Biochemist: The surface this nanobody covers is mostly helical, near the N-terminus of a bacterial limonene-1,2-epoxide hydrolase.

The target's sequence is MSVQEQIVYEVLEMWTRGQEETIQTWRDHCLPDFIWWNSGRGAVIGLEASIKKIEGMHEHLHFSYLKVPVKNFVSVGNVVIVERIDELYLEDGSLLQAVPVVGVVEFEGEKIKEWRDYCDDWVLKRQLQQKQ

The starting binder is EVQLQESGGGLVQAGGSLRLSCAASGRLFRGIILGWFRQAPGKEREFVAEIDWTTGSTYYADSVKGRFTISRDNAKNTVYLQMNSLKPEDTAVYYCAAYFSVGPENAYWGQGTQVTVSS

Here is the predicted structure of the unmutated complex.
Amino acid sequence: MSVQEQIVYEVLEMWTRGQEETIQTWRDHCLPDFIWWNSGRGAVIGLEASIKKIEGMHEHLHFSYLKVPVKNFVSVGNVVIVERIDELYLEDGSLLQAVPVVGVVEFEGEKIKEWRDYCDDWVLKRQLQQKQ
Amino acid sequence: EVQLQESGGGLVQAGGSLRLSCAASGRLFRGIILGWFRQAPGKEREFVAEIDWTTGSTYYADSVKGRFTISRDNAKNTVYLQMNSLKPEDTAVYYCAAYFSVGPENAYWGQGTQVTVSS
């Protein structure tokens, strides 16, 4: 398991632990001009702007904890590709939402330059509308 | 790149003790888990114990609770399995593994070390 592969796993693992752990991991491993791109929503340019978006998402999504089962994982050069499911749970252990995601993570050395998440945004929007 | 090397296996009498070591080469990142698994002849590989490298939190299979202790030495990049009150049923090849709970199928494995418990 390479350094780049471990960094991607650490980011995903810390995401399951909470917002503070997630933000710290992004500060530890991302470049200041990091780009967080999401299909159908476009790019967020800059690490600090991306962190603000994470904080906003946690304010709007009412879940207790996250699991992120990885399905497929491959690295090629300075790129790591991870297929996963973002599973959002309520405190009682019931599943609120599950979003299949393919992430493409581009590195500059041991720092993340860009993280592109490809997912079906329509599935997410429909599930949130049904819960309101 | 992380590589794992087990040591400390051997032959021991029932009721005896043995300490396995797993030395990791390379950097271990936050949230990685180091675990011990074992495989007896004709059986599936089974979980024994794990430790979160960062927090030191541990978890054990029911069959070994109270007899086995997993521990870490962060300075030596090493995980230990102290095995006490050994039984013939503990005879197996013991493997060290490194993984994240988000992707345990992508574990990196050591070569294994044989533990044989004679009656």

Structural biologist: Every structure and binding outcome here is computed, not measured. Numbering is sequential along each chain. Replacements are always in the binder, and the residues they touch are the target's. The best design so far is our template.

Biochemist: In CDR1, R30 forms salt bridges with E10 and D28 and lies against M14. In CDR3, F100 rests on Y9, E10 and E13. Does R30Q with F100L damage the interface?

Structural biologist: Yes, predicted binding suffers badly, and no reliable pose emerges. Losing both a positive charge and an aromatic ring may be too much on this acidic surface.

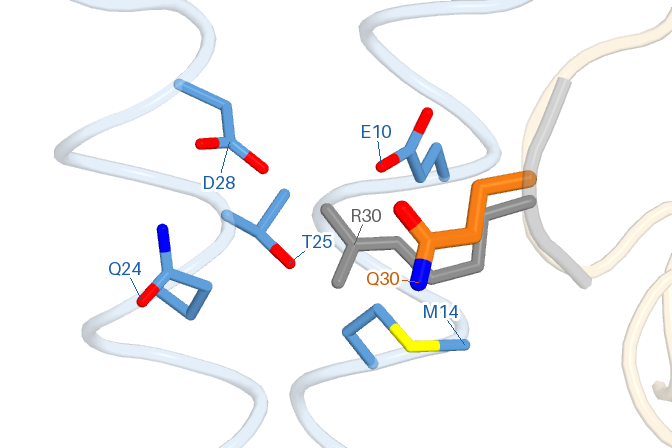
R30Q overlaid on the earlier pose near E10, M14 and D28, with the old side chain gray, the new one orange and target residues blue. These views use one predicted model apiece and draw its polar contacts as dashes; the text follows the consensus of the predictions, so the two can differ.

Biochemist: In CDR3, S101 hydrogen-bonds to E13 through side chain and backbone, while Y108 grazes M1. Is S101R with Y108F favourable or unfavourable?

Structural biologist: Favourable, by prediction, so this becomes the template. R101 keeps only the backbone bond, and F108 packs against M1 and Q6. That packing or the added positive charge could be responsible.

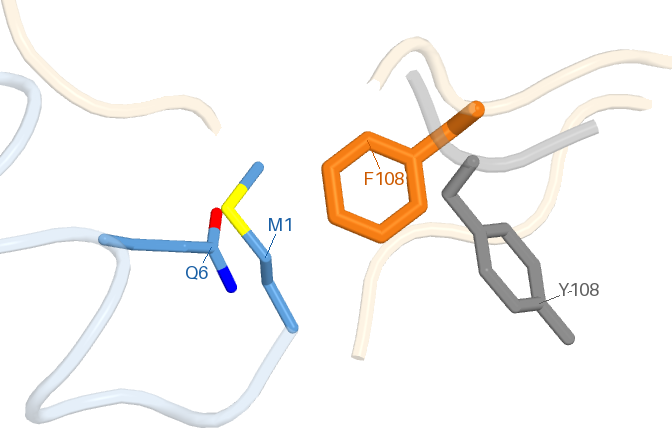
Y108F beside target M1 and Q6.

Biochemist: G103 only brushes Y9 and V70. Suppose we introduce G103D, with F108Y reversing the replacement beside M1 and Q6?

Structural biologist: Binding would likely improve, and both carry forward. D103 hydrogen-bonds to Y9 and packs against Y9 and V70, while Y108 again just grazes M1. I suspect the aspartate helps anchor CDR3.

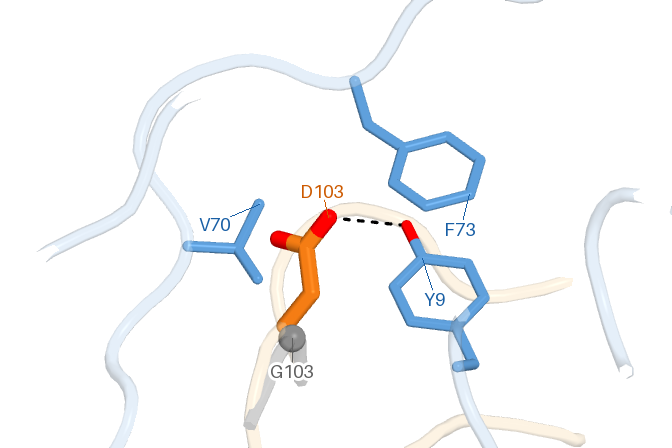
G103D beside target Y9, V70 and F73.

Biochemist: Does D103A, at that Y9 contact, harm the interface when paired with I32P, where the CDR1 isoleucine skims Q6?

Structural biologist: Yes, binding likely suffers, so the template stays. A103 keeps the packing but loses the hydrogen bond, and P32 makes no lasting contact. The missing bond may matter, or proline may distort CDR1.

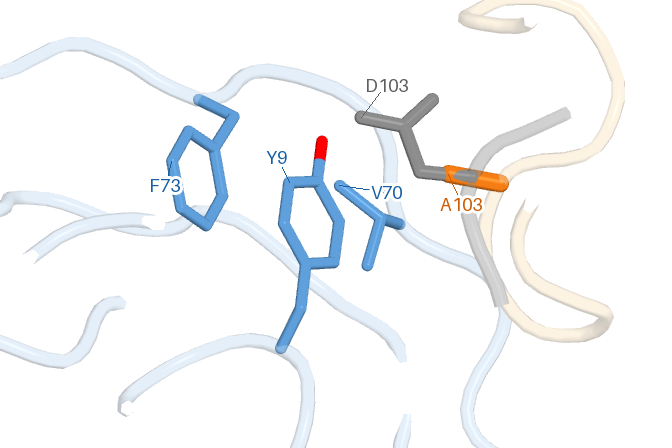
D103A beside target Y9, V70 and F73.

Biochemist: R27 in CDR1 pairs with E110 and bonds to Q6 through its backbone. V102 nestles among Y9, L12, E13, V68 and V70, its backbone bonded to E13 and V70. How do you rate R27K with V102E?

Structural biologist: Strongly unfavourable in the prediction, with no dependable pose. Lysine preserves the charge, so I suspect the glutamate, pushed into a hydrophobic patch beside acidic E13.

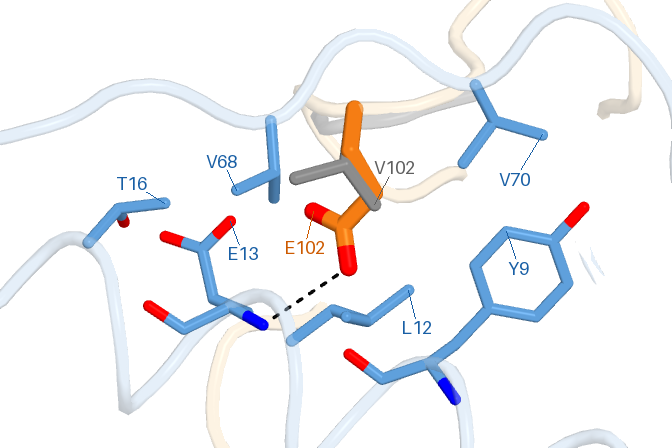
V102E among target Y9, L12, E13, V68 and V70.

Biochemist: F100 now covers M1, Q6, Y9 and E13, R101's backbone bonds to E13, and Y108 grazes M1. What would F100Y, R101L and Y108F do together?

Structural biologist: Binding would probably weaken. Y100 hydrogen-bonds to Q6 but no longer packs on M1, L101 keeps the backbone bond, and F108 meets M1. The extra hydroxyl or the lost charge could be the cost.

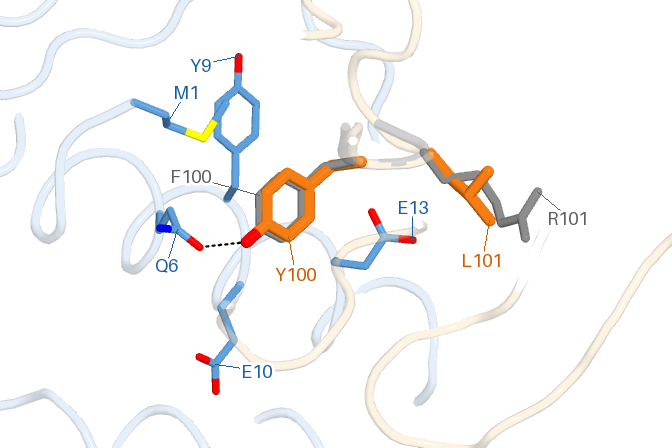
F100Y and R101L near target M1, Q6, Y9 and E13.

Biochemist: D52 in CDR2 forms a salt bridge with R17. Is D52W damaging, combined with R101H at the backbone link to E13?

Structural biologist: Yes, severely, the models suggest. The binder takes a different pose, with W52 against Q6, Y9, E10, E13 and M14, and H101 against Y9 and E13. Tryptophan may not fit beside R17, and its new contacts evidently don't compensate.

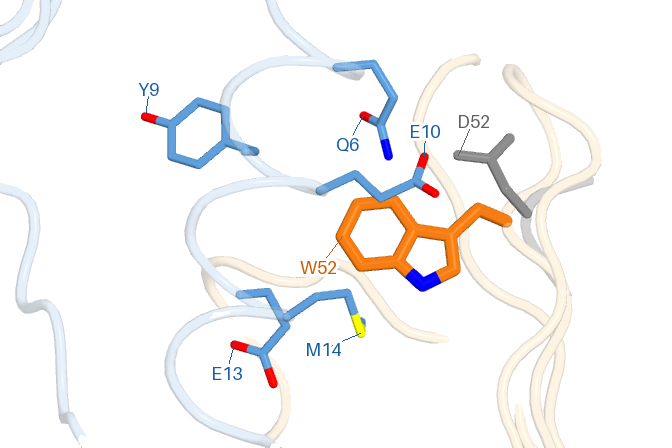
D52W near target Q6, Y9, E10, E13 and M14, with the old binder overlaid on the new pose.

Biochemist: Is R27L with F100W favourable or unfavourable, given R27's hold on E110 and Q6, and F100's on M1, Q6, Y9 and E13?

Structural biologist: Unfavourable, as modelled. L27 cannot form the salt bridge and only skims Q6, while W100 packs on just Y9 and E13. The binder's first residues also lose their bonds to M1, so that edge probably loosens.

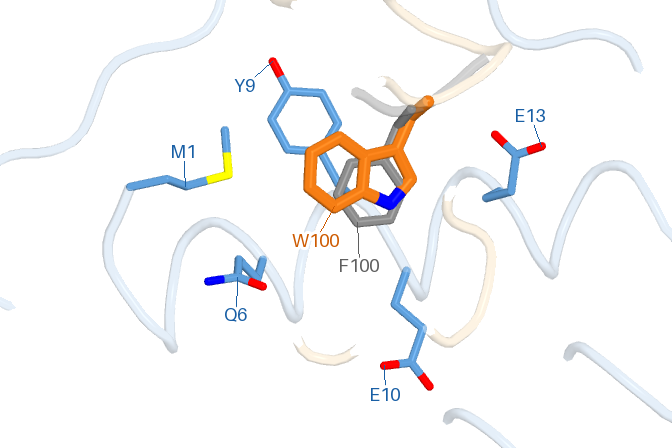
F100W near target M1, Q6, Y9 and E13.

Biochemist: Suppose F100R replaces that same ring, with I32L at the light contact on Q6?

Structural biologist: Binding would probably weaken sharply. R100 lies against Y9 and E10 without forming a salt bridge, and L32 has no stable contact. Position 100 may need a ring more than a charge.

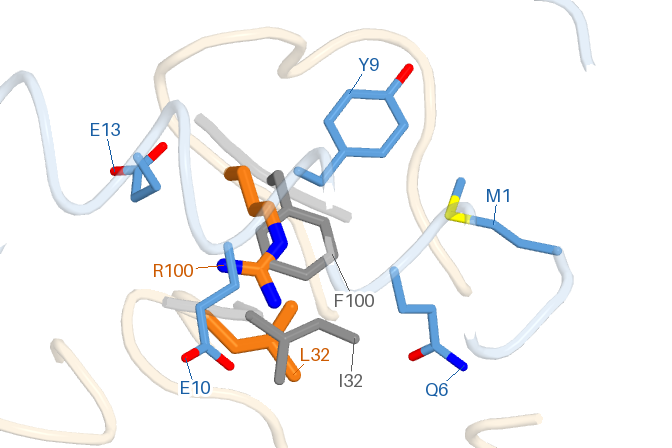
F100R and I32L near target Q6, Y9, E10 and E13.

Biochemist: Does F100W, at that helix contact, hurt when joined by D103R, where aspartate bonds to Y9 and touches V70?

Structural biologist: Yes, binding likely declines. W100 covers Y9, E10 and E13 but leaves M1 and Q6. R103 keeps the packing, trading the Y9 bond for one to K71's backbone. Either that exchange or the larger ring could be costly.

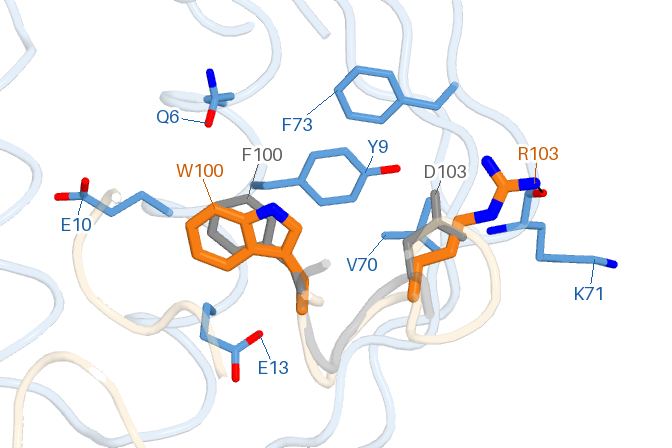
F100W and D103R near target Y9, E10, E13, V70 and K71.

Biochemist: R30 still bridges to E10 and D28 and touches M14, and D103 holds Y9. What is your verdict on R30K with D103G?

Structural biologist: Unfavourable, computationally. K30 retains the packing and the D28 bridge but loses the E10 bridge, and G103 hardly reaches Y9 or V70. Arginine's broad tip probably spans these carboxylates better, though the missing aspartate may contribute.

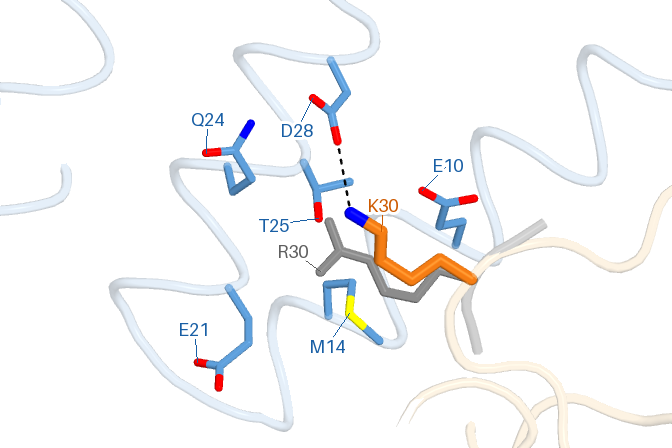
R30K near target E10, M14 and D28.

Biochemist: F100 lies along the first helix, and V102 sits between Y9, L12, V68 and V70. What would happen with F100M and V102W?

Structural biologist: Predicted binding would fall steeply. The pose shifts, with M100 on M1, Y9 and F73, and W102 on Y9, L12, V70 and F73. The backbone bonds at 102 disappear, perhaps because tryptophan is too bulky to let the loop settle.

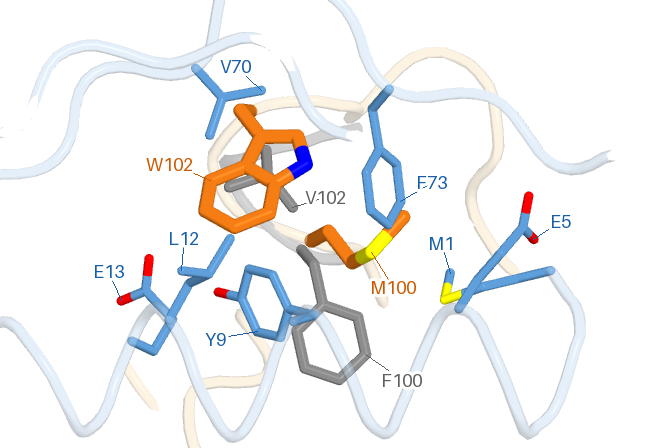
V102W and F100M near target M1, Y9, L12, V70 and F73, with the old binder overlaid on the new pose.

Biochemist: N106 in CDR3 hydrogen-bonds to Y9, and R27 engages E110 and Q6. Would R27S with N106Y damage the interface?

Structural biologist: Yes, binding likely suffers greatly. S27 only brushes Q6, and Y106 rests on M1 instead of bonding to Y9. Giving up polar anchors in both loops plausibly explains it.

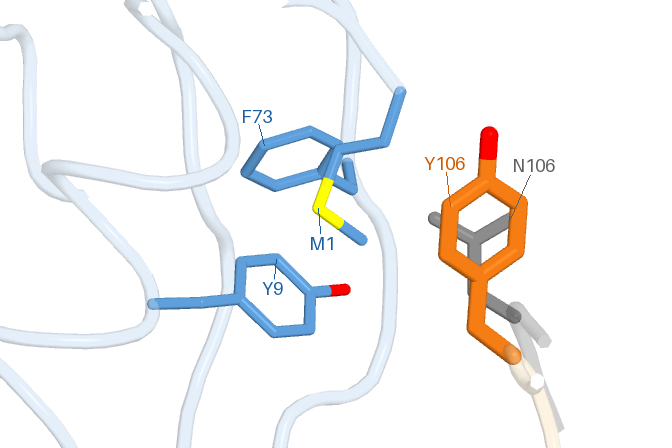
N106Y near target M1, Y9 and F73.

Biochemist: D52 pairs with R17, whereas L34 in CDR1 and T54 in CDR2 make no regular contact. Are L34M, D52Q and T54S together favourable or unfavourable?

Structural biologist: Favourable, the predictions say, and this design becomes the template. Q52 hydrogen-bonds to R17 and packs against it, S54 grazes it, and M34 stays off the target. Binder R30 now pairs with E21, and binder G31's backbone bonds to E10. Shedding negative charge may suit this acidic face, but no single replacement can take the credit.

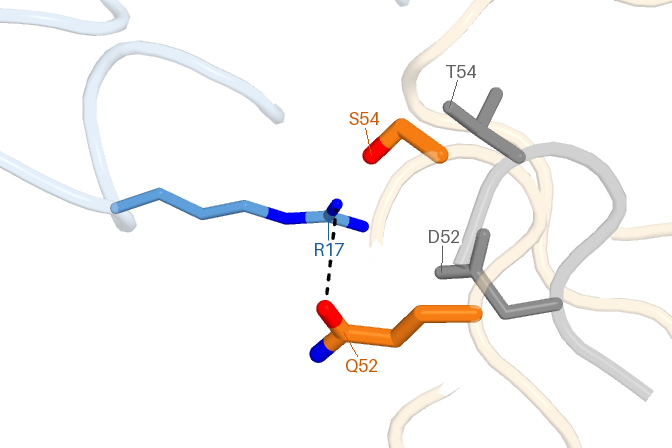
D52Q and T54S beside target R17.

Biochemist: G31's backbone bonds to E10 and R17, and I33 lightly touches E13 and R17. Suppose we introduce G31D and I33L?

Structural biologist: Binding would probably drop drastically, and no convincing pose appears. Aspartate may crowd a place suited to glycine while bringing negative charge near E10.

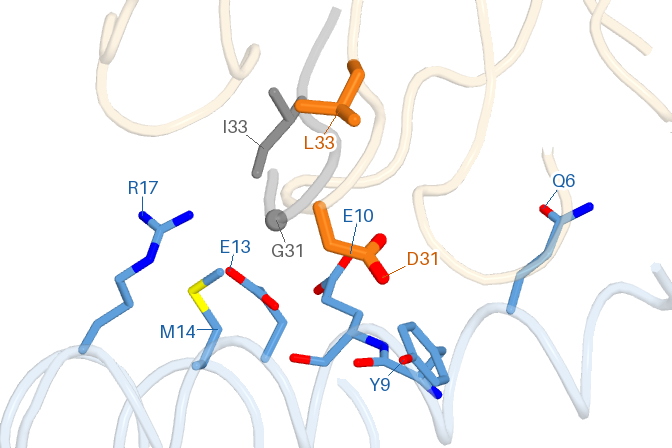
G31D and I33L near target E10, E13 and R17.

Biochemist: Q52 bonds to R17, and S54 skims it. Does Q52D with S54R harm the interface?

Structural biologist: Yes, expected binding is far weaker. D52 restores the salt bridge, R54 finds no steady partner, and binder R30 swaps E21 for D28. Repulsion between R54 and R17 is possible, but the contacts don't explain so large a loss.

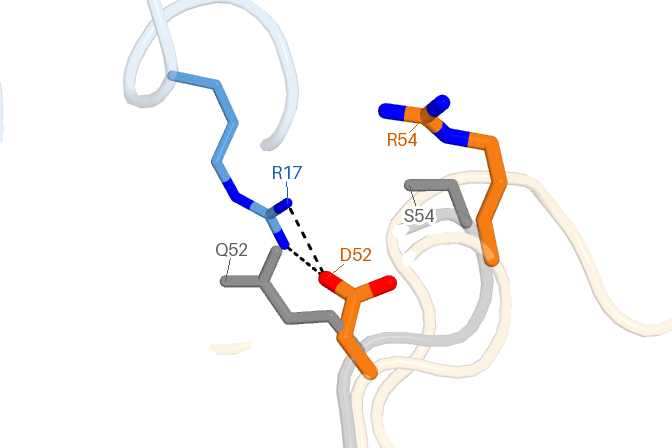
Q52D and S54R beside target R17.

Biochemist: V102 packs on L12, V68 and V70, with backbone bonds to E13 and V70, and Y108 bonds to M1's backbone. Is V102L with Y108Q favourable or unfavourable?

Structural biologist: Strongly unfavourable, as predicted. L102 touches only Y9 and L12 and loses the backbone bonds, while Q108 leaves the target. Even leucine may be too long here.

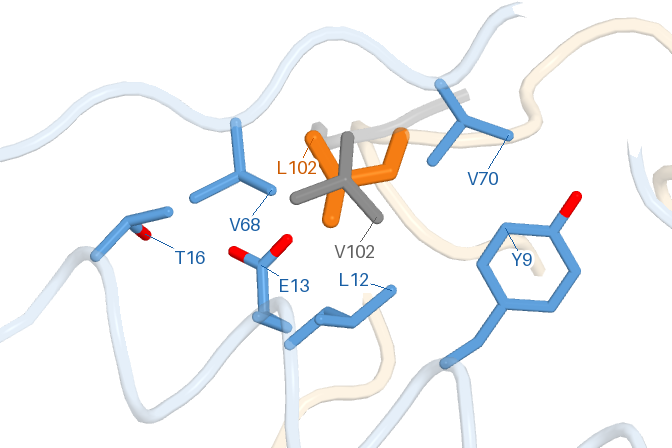
V102L among target Y9, L12, V68 and V70.

Biochemist: Which design is best overall?

Structural biologist: The template carrying L34M, D52Q, T54S, S101R and G103D. It is predicted to bind far better than the starting design, with a confidently modelled interface.

Its sequence is EVQLQESGGGLVQAGGSLRLSCAASGRLFRGIIMGWFRQAPGKEREFVAEIQWSTGSTYYADSVKGRFTISRDNAKNTVYLQMNSLKPEDTAVYYCAAYFRVDPENAYWGQGTQVTVSS

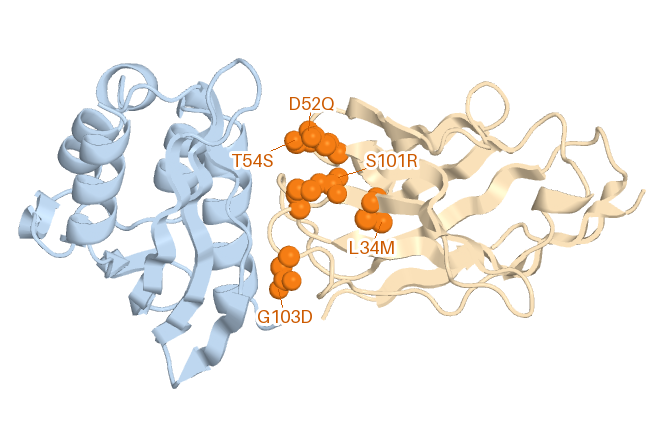
The final complex, with the target pale blue, the binder pale orange and side chains that differ from the start as orange spheres.

Biochemist: What does this target want from a binder?

Structural biologist: Replacements came in groups, so these preferences are inferred. In CDR3, the predictions favour phenylalanine at 100 against the target's Y9 and E13, and a compact valine at 102 that fits L12, V68 and V70 while its backbone bonds to E13 and V70. Aspartate at 103 adds a bond to Y9. Arginine is in the best design at 101, although its contact is through the backbone.

In CDR1, they favour arginines at 27 and 30 facing target carboxylates, and glycine at 31 close to E10 and R17. F29 packs on the helix throughout the templates but was never replaced. In CDR2, they favour neutral glutamine at 52 and a small residue at 54 beside R17. They argue against bulk or charge at 102, swapping out the phenylalanine at 100, large side chains at 52 or 54, and removing the CDR1 arginines.